How does a small protein grip a surface of beta strands and short loops? Exposed backbone groups need hydrogen-bond partners, nonpolar side chains need cover, and charged groups give up their water reluctantly. Here that surface belongs to a right-handed beta helix domain-containing protein from Bacillota, and the binder is a 63-residue minibinder.

The target sequence, possibly one domain of the protein: MAVINVTPQMDITALIASNNVNEGDILLLEEGIYFQAVNVSKNYIRIIAKGPGVILYGKGTLSAAFTLSDVTGVAIEGIKIRHYSNNGILIESGSGNRIIDNKINNMISDGIAVVSSSGNLVWKK

The starting binder: DISVEATENKIVVYLSDDLSVSIKSKFTKEQIEKIKEQAKDPKKEGLRVDFDKDGKSTTLELV

This is the structural model for those sequences.
């Protein structure tokens, strides 16, 4: 298990897919504004905000801040998500994913969408 | 406060003003009534969502 510090200039999708990130690793997001749509391609990745100033911002054009497709045991924690054109977080297939203490507003559609997935837990705190 | 908007084909749970969860599935009237009643409990803070392995039926539980 490694803790990887992430800055707004780092491509999180590519980082997760790279050989530098292994299952069970924690991505600790430094405060700042991330203009990204993140696809989580590995199981057991925890993506955690380092502080209250971590914001993912879609500019009304990116579809979802996080897409968890066919992954297990992923956690998204403490992140503010704004201005995505579809969802803040999309969970499709997979299992056991947890969405904790996020704030998701200014979406055109639903904040979190869950499709064909089991064992998912969403907490408001 | 938690609020619920529900039809037989979609339930949206508003866990707070800035957090909603949307679930598209087939829901019985009994499931809809259950989740709306659970939403009245001020101790509820989260939502568990489970689809069966076919992805066609769903269990929702406020926790």
């Amino acid at each position: 298990m490694a803790v990887i510090n992430v800055t707004p200039q780092m491509d999180i999708t590519a980082l997760i897919a790279s050989n530098n990130v292994n299952e069970g690793d924690i991505l600790l997001l430094e405060e700042g504004i991330y203009f990204q749509a993140v696809n989580v391609s590995k199981n057991y990745i925890r993506i955690i905000a380092k502080g209250p100033g971590v914001i993912l911002y879609g500019k009304g054009t990116l579809s979802a801040a996080f897409t968890l497709s066919d992954v297990t045991g992923v956690a998204i924690e403490g992140i503010k998500i704004r201005h995505y054109s579809n969802n803040g977080i999309l969970i499709e297939s997979g299992s056991g994913n947890r969405i904790i203490d996020n704030k998701i507003n200014n979406m055109i559609s639903d904040g979190i969408a869950v499709v064909s997935s089991s064992g998912n837990l969403v907490w408001k705190k | 406060d938690i609020s619920v908007e529900a039809t037989e084909n979609k339930i949206v749970v508003y866990l707070s003003d800035d957090l909603s969860v949307s679930i598209k599935s087939k829901f019985t009237k009994e499931q809809i009534e259950k989740i709306k009643e659970q939403a009245k409990d001020p101790k509820k803070e989260g939502l568990r969502v489970d689809f069966d392995k076919d992805g066609k039926s769903t269990t929702l539980e406020l926790v």

At the outset, the binder's third strand pairs with the backbone of target Ile112 and Val114, while its fourth runs along the target from Ser117 to Lys124. None of these binders has been made or tested; all structures and binding effects are predictions. Each variant is built from, and compared with, the best design so far, called the template.

## Variant 1

In the binder's fourth strand, Glu45 touches target Trp123 and Lys124, Val49 touches target Val114, and Phe51 lies along target Val114 to Ser117. All three also form backbone hydrogen bonds. Do p.Glu45Ile, p.Val49Pro and p.Phe51Tyr together leave predicted binding better or worse?

Result: Worse. The variant cannot be placed reliably on the target, and the template stays. Proline is a plausible culprit, since it lacks the amide hydrogen used in strand pairing, but the three changes cannot be separated.

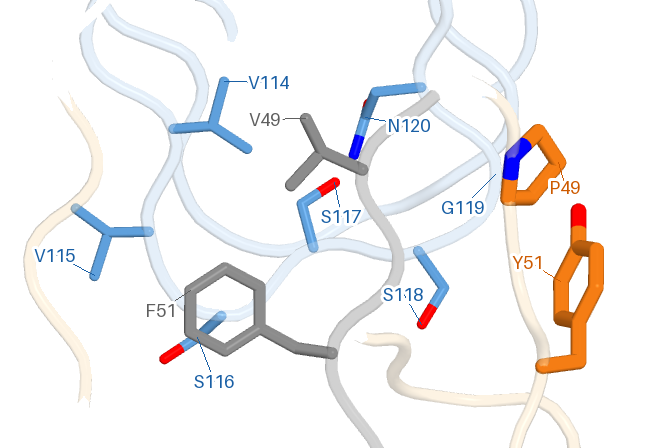
Changes p.Phe51Tyr and p.Val49Pro laid onto the template's pose near target Val114 to Asn120, with old side chains gray, new ones orange and target residues blue. Throughout, dashed lines are the polar contacts of just the one model drawn; a bond that most other predictions lack is treated as absent in the text.

## Variant 2

Val12, in the binder's second strand, has no lasting contact with the target. Does p.Val12Met improve the modelled fit at the interface?

Result: No, predicted binding is about the same, and the change is not kept. Methionine reaches target Asp110, but a nonpolar side chain probably gains little from touching a carboxylate.

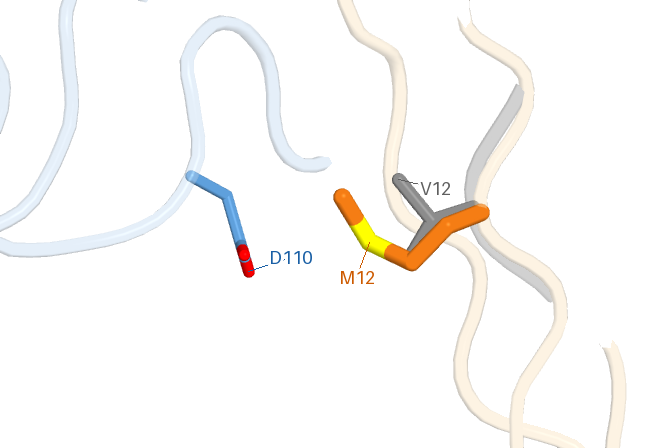
The change p.Val12Met beside target Asp110.

## Variant 3

Binder Arg48 rests on target Leu121, Val49 on target Val114, and Phe51 on target Val114 to Ser117. What do p.Arg48Leu, p.Val49Thr and p.Phe51Leu do to predicted affinity?

Result: They reduce it, and no dependable bound arrangement emerges. A more polar residue at 49 or a smaller one at 51 might cover target Val114 less well, though neither is tried alone. The template stands.

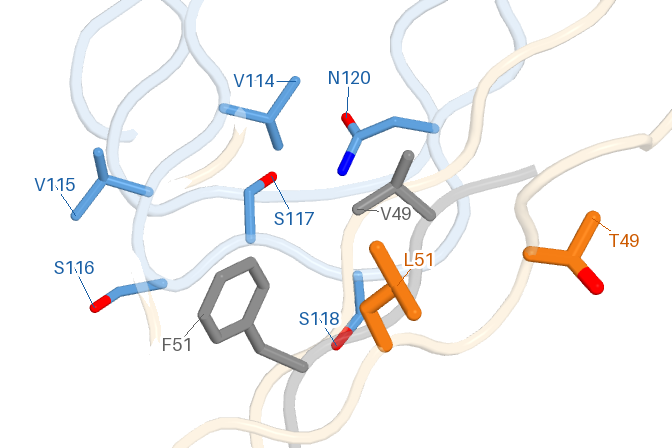
Changes p.Phe51Leu and p.Val49Thr laid onto the template's pose, with target Val114 to Ser118 and Asn120.

## Variant 4

Binder Glu45 lies against target Trp123 and Lys124 and pairs with the backbone of the latter. Is the binder expected to hold better or worse with p.Glu45Tyr?

Result: Neither; predicted binding looks about equal, so Glu45 stays. Tyrosine keeps the same contacts, and binder Leu15 now also touches target Lys124. An aromatic ring seems to offer no net advantage here.

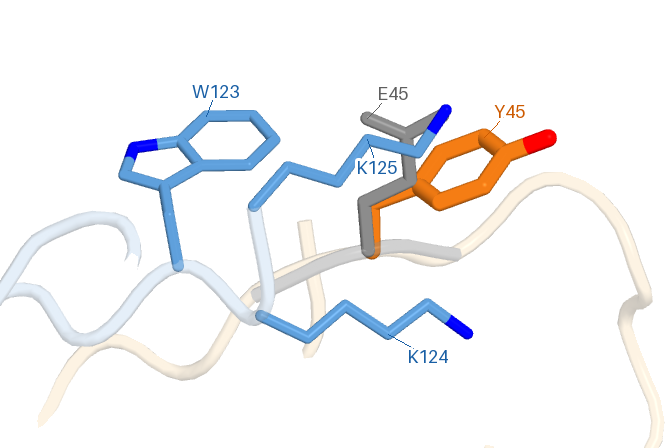
The change p.Glu45Tyr with target Trp123, Lys124 and Lys125.

## Variant 5

The change p.Glu45Asp shortens that same binder side chain beside target Trp123 and Lys124 while keeping its charge. Does it improve complementarity in the model?

Result: No, computed binding is essentially unchanged, and the template remains. Aspartate preserves the contacts and adds a salt bridge to target Lys124. The cost of shedding water may cancel that attraction, and the backbone bond shared by glutamate, tyrosine and aspartate may matter more.

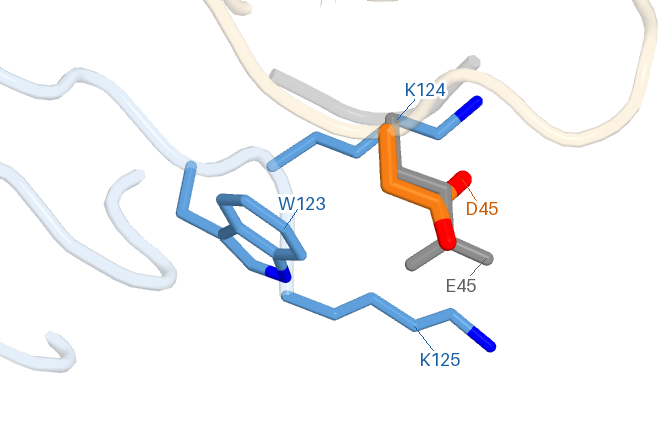
The change p.Glu45Asp with target Trp123, Lys124 and Lys125.

## Variant 6

Val21, in the binder's third strand, sits against target Ile112 and Val122. What does p.Val21Leu do to computed affinity?

Result: It reduces it, leaving the binder's position uncertain, so valine is retained. Leucine is also nonpolar, but it reaches farther and favors strands less than beta-branched valine does. It may crowd a spot that valine already fills.

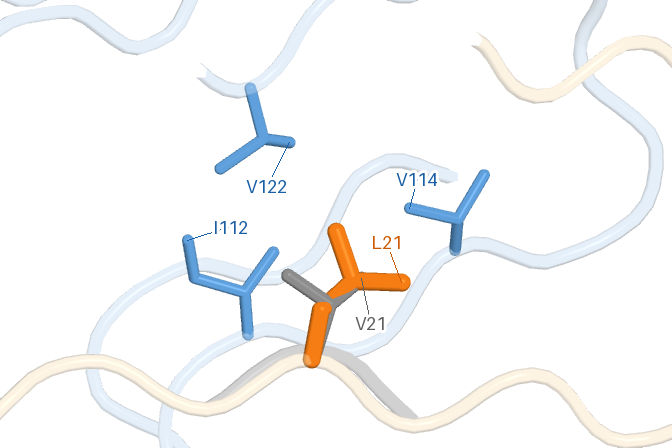
The change p.Val21Leu among target Ile112, Val114 and Val122.

## Variant 7

Leu47, in the binder's fourth strand, pairs with target Val122 backbone to backbone. Does p.Leu47Tyr leave predicted binding better or worse than the template's?

Result: Worse, and the change is dropped. No trustworthy complex is available to explain why, but a bulky ring with a polar tip may fit poorly beside the paired strands.

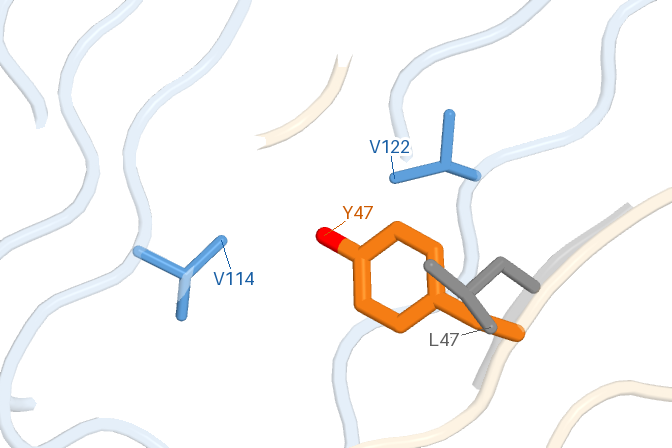
The change p.Leu47Tyr near target Val114 and Val122.

## Variant 8

Consider binder Leu47 again, with its backbone bond to target Val122. Does p.Leu47Pro make the modelled surfaces match more closely?

Result: No, predicted binding worsens, and the binder finds no convincing placement. Proline cannot donate a backbone hydrogen bond and bends strands, so it probably disrupts the pairing. Leucine stays.

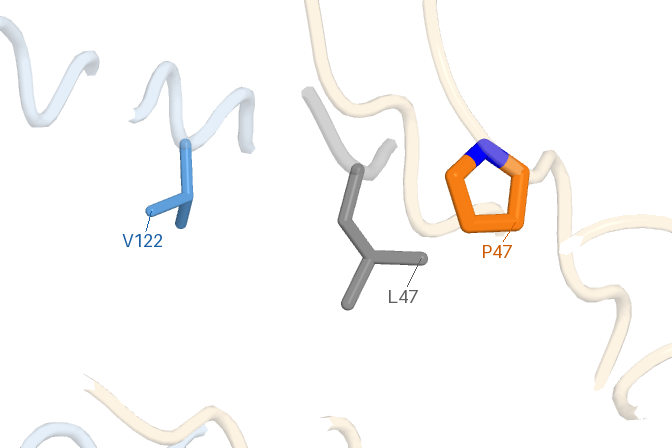
The change p.Leu47Pro laid onto the template's pose beside target Val122.

## Variant 9

Binder Val12 has no steady partner on the target. Binder Ser22 touches and hydrogen-bonds to target Asp110 while pairing with the backbone of target Ile112 and Val114, and Val63, in the binder's fifth strand, leans on target Trp123. What do p.Val12Lys, p.Ser22Gly and p.Val63Leu do to predicted affinity?

Result: They raise it greatly, and this variant becomes the template. Lys12 lies against target Asp110 and forms a salt bridge with it. Gly22 gives up the contact with that aspartate but keeps the backbone pairing, and Leu63 still meets target Trp123. Removing the serine side chain may clear the way for lysine, although no single change can take the credit.

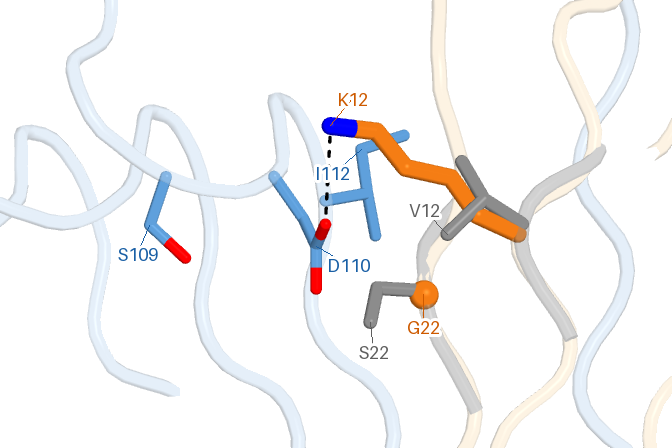
Changes p.Ser22Gly and p.Val12Lys with target Ser109, Asp110 and Ile112.

## Variant 10

Gly22, in the binder's third strand, meets target Ile112 and Val114 through backbone alone. Is modelled binding better or worse with p.Gly22Leu?

Result: Far worse, so glycine stays. Leucine keeps the pairing and presses on target Asp110. Binder Val49 gains a backbone bond to target Gly119, but binder Lys10 loses its salt bridge to target Asp110, and binder Asp18 loses touch with target Lys103. Nonpolar bulk beside the carboxylate likely interferes with its charge pairing.

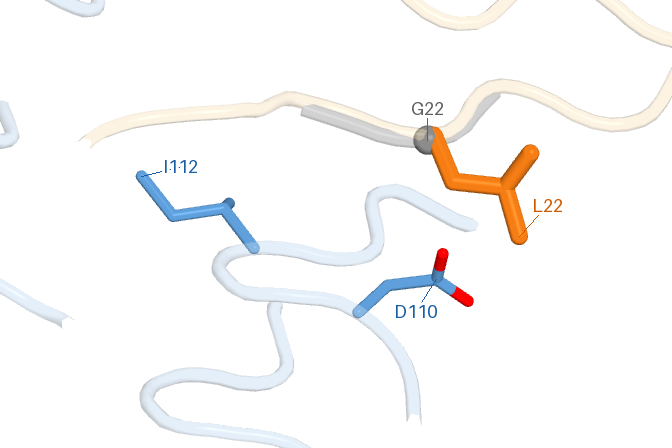
The change p.Gly22Leu beside target Asp110 and Ile112.

## Variant 11

Leu19, in the binder's third strand, nestles among target Ile104, Ile112, Val122 and Lys124. Does p.Leu19Phe improve the modelled fit?

Result: No, predicted binding worsens sharply, with no reliable docking arrangement. A space bordered by these side chains may be unable to take a rigid, wider ring. The template keeps leucine.

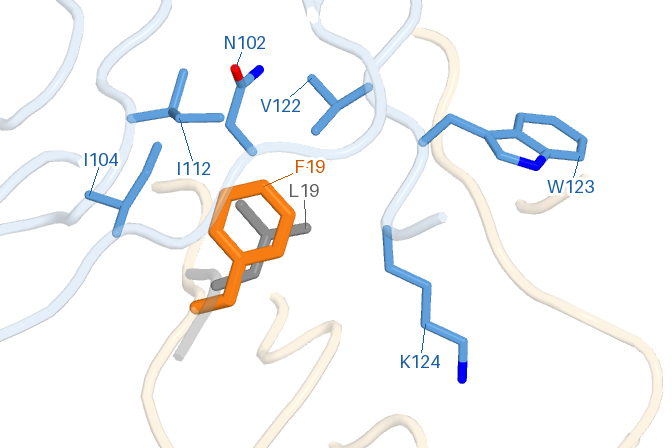
The change p.Leu19Phe among target residues including Ile104, Ile112, Val122 and Lys124.

## Variant 12

Lys10, in the binder's second strand, forms a salt bridge with target Asp110. Binder Leu47 pairs with target Val122, and binder Phe51 covers target Val114 to Ser117. What happens to expected affinity with p.Lys10Gln, p.Leu47Asn and p.Phe51Tyr?

Result: It falls steeply, and none of the changes is kept. The complex is too uncertain for its contacts to be read. Losing a charge, putting a poor strand former at 47 and adding a hydroxyl to the ring could each contribute.

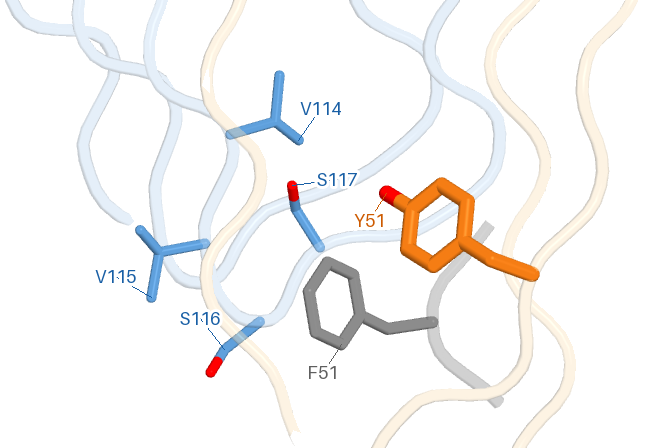
The change p.Phe51Tyr laid onto the template's pose along target Val114 to Ser117.

## Variant 13

Binder Asp1 lies in a loop with no regular target contact, Lys12 pairs its charge with target Asp110, and Gly22 bonds to the backbone of target Ile112 and Val114. Do p.Asp1Met, p.Lys12Val and p.Gly22Ser leave predicted binding better or worse?

Result: Far worse, and the template holds. Neither Met1 nor Val12 engages the target, while Ser22 regains its hydrogen bond to target Asp110. Binder Asp50 picks up target Ser118, and binder Phe51 loses target Val114. Because Leu63 is still present, the earlier gain probably depends on Lys12, Gly22 or both, though an effect of Met1 cannot be excluded.

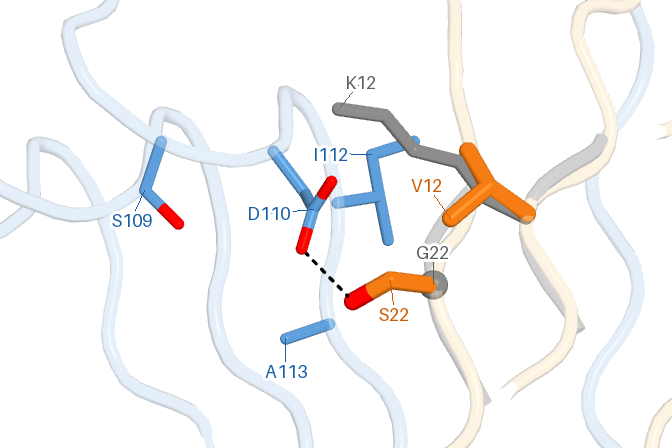
Changes p.Gly22Ser and p.Lys12Val with target Ser109, Asp110, Ile112 and Ala113.

## Variant 14

Arg48, in the binder's fourth strand, rests on target Leu121. Does p.Arg48Leu by itself improve modelled complementarity?

Result: Yes, predicted binding improves, and this is the new template. Leu48 touches target Gly119 as well as Leu121, and binder Asp50 now meets target Ser118. A nonpolar side chain likely suits the target's leucine better than a charged one. This suggests that variant 3 suffers from its changes at 49 or 51, although its template differs.

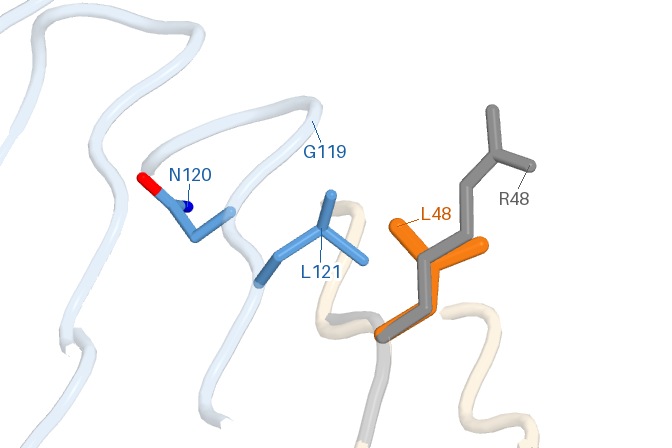
The change p.Arg48Leu with target Gly119, Asn120 and Leu121.

## Variant 15

Ser57 sits in a binder loop and makes no persistent contact with the target. What does p.Ser57Gly do to predicted affinity?

Result: It reduces it greatly, so serine stays. Glycine does not engage the target either, and a gained contact between binder Leu19 and target Val122 does not explain the loss. A more flexible loop may support the binder's fold less well.

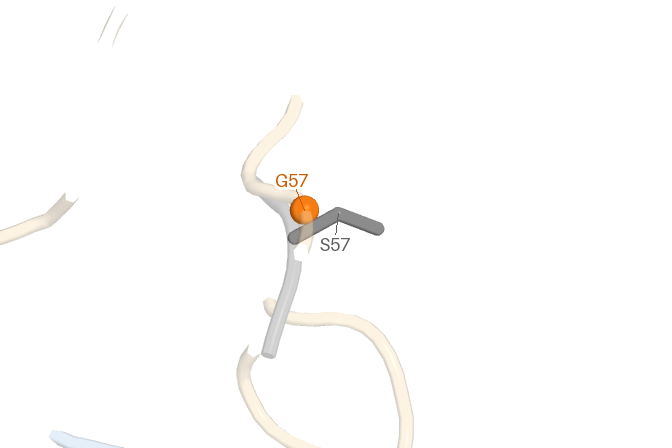
The change p.Ser57Gly, with no target residue near enough to draw.

## Variant 16

Thr58, in the binder's fifth strand, also lacks a steady target contact. Is computed binding better or worse with p.Thr58Val?

Result: Better, and the change is carried forward. Valine gains no lasting contact, so the interface offers no explanation. Replacing a hydroxyl with a methyl group while keeping the beta branch may stabilize the binder's own sheet.

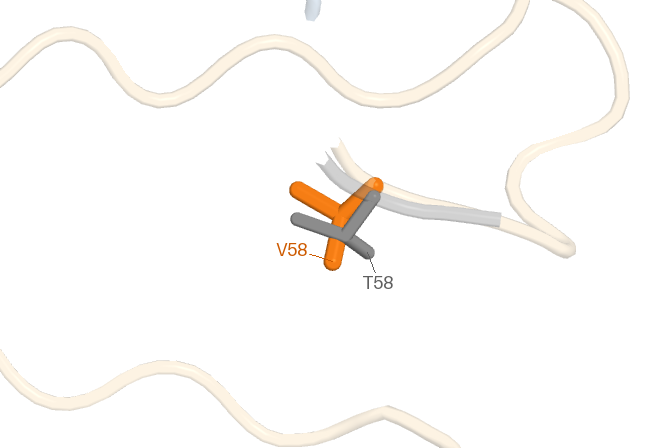
The change p.Thr58Val, with no target residue near enough to draw.

## What the target wants

The best design overall is variant 16, which carries p.Val12Lys, p.Ser22Gly, p.Arg48Leu, p.Thr58Val and p.Val63Leu. It is predicted to bind far better than the starting binder, and its interface is modelled with confidence.

Its sequence: DISVEATENKIKVYLSDDLSVGIKSKFTKEQIEKIKEQAKDPKKEGLLVDFDKDGKSVTLELL

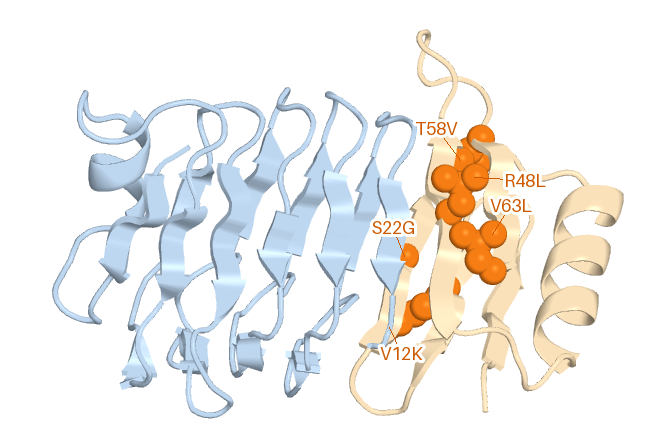
The whole final complex, with the target pale blue, the binder pale orange and side chains that differ from the start as orange spheres.

The predictions favor a binder that pairs with the target's backbone through positions 18, 20 and 22 and through 45, 47, 49 and 51. Around that frame they favor well-fitted nonpolar side chains: Leu19 against target Ile104 and Ile112, Val21 against target Ile112 and Val122, and Leu48 on target Leu121. Binder Val49 and Phe51 cover target Val114, and binder Leu63 meets target Trp123, though these positions are only changed in combination.

Near target Asp110, the favored arrangement is positive charge from binder Lys10 and Lys12, with glycine at 22. Binder position 45 accepts glutamate, aspartate or tyrosine about equally. Outside the contact surface, the models prefer serine at 57 and valine at 58.

The predictions argue against the bulkier replacements tried at binder positions 19, 21 and 22, against tyrosine in place of Leu47, against glycine at 57, and against proline where the fourth strand pairs with the target.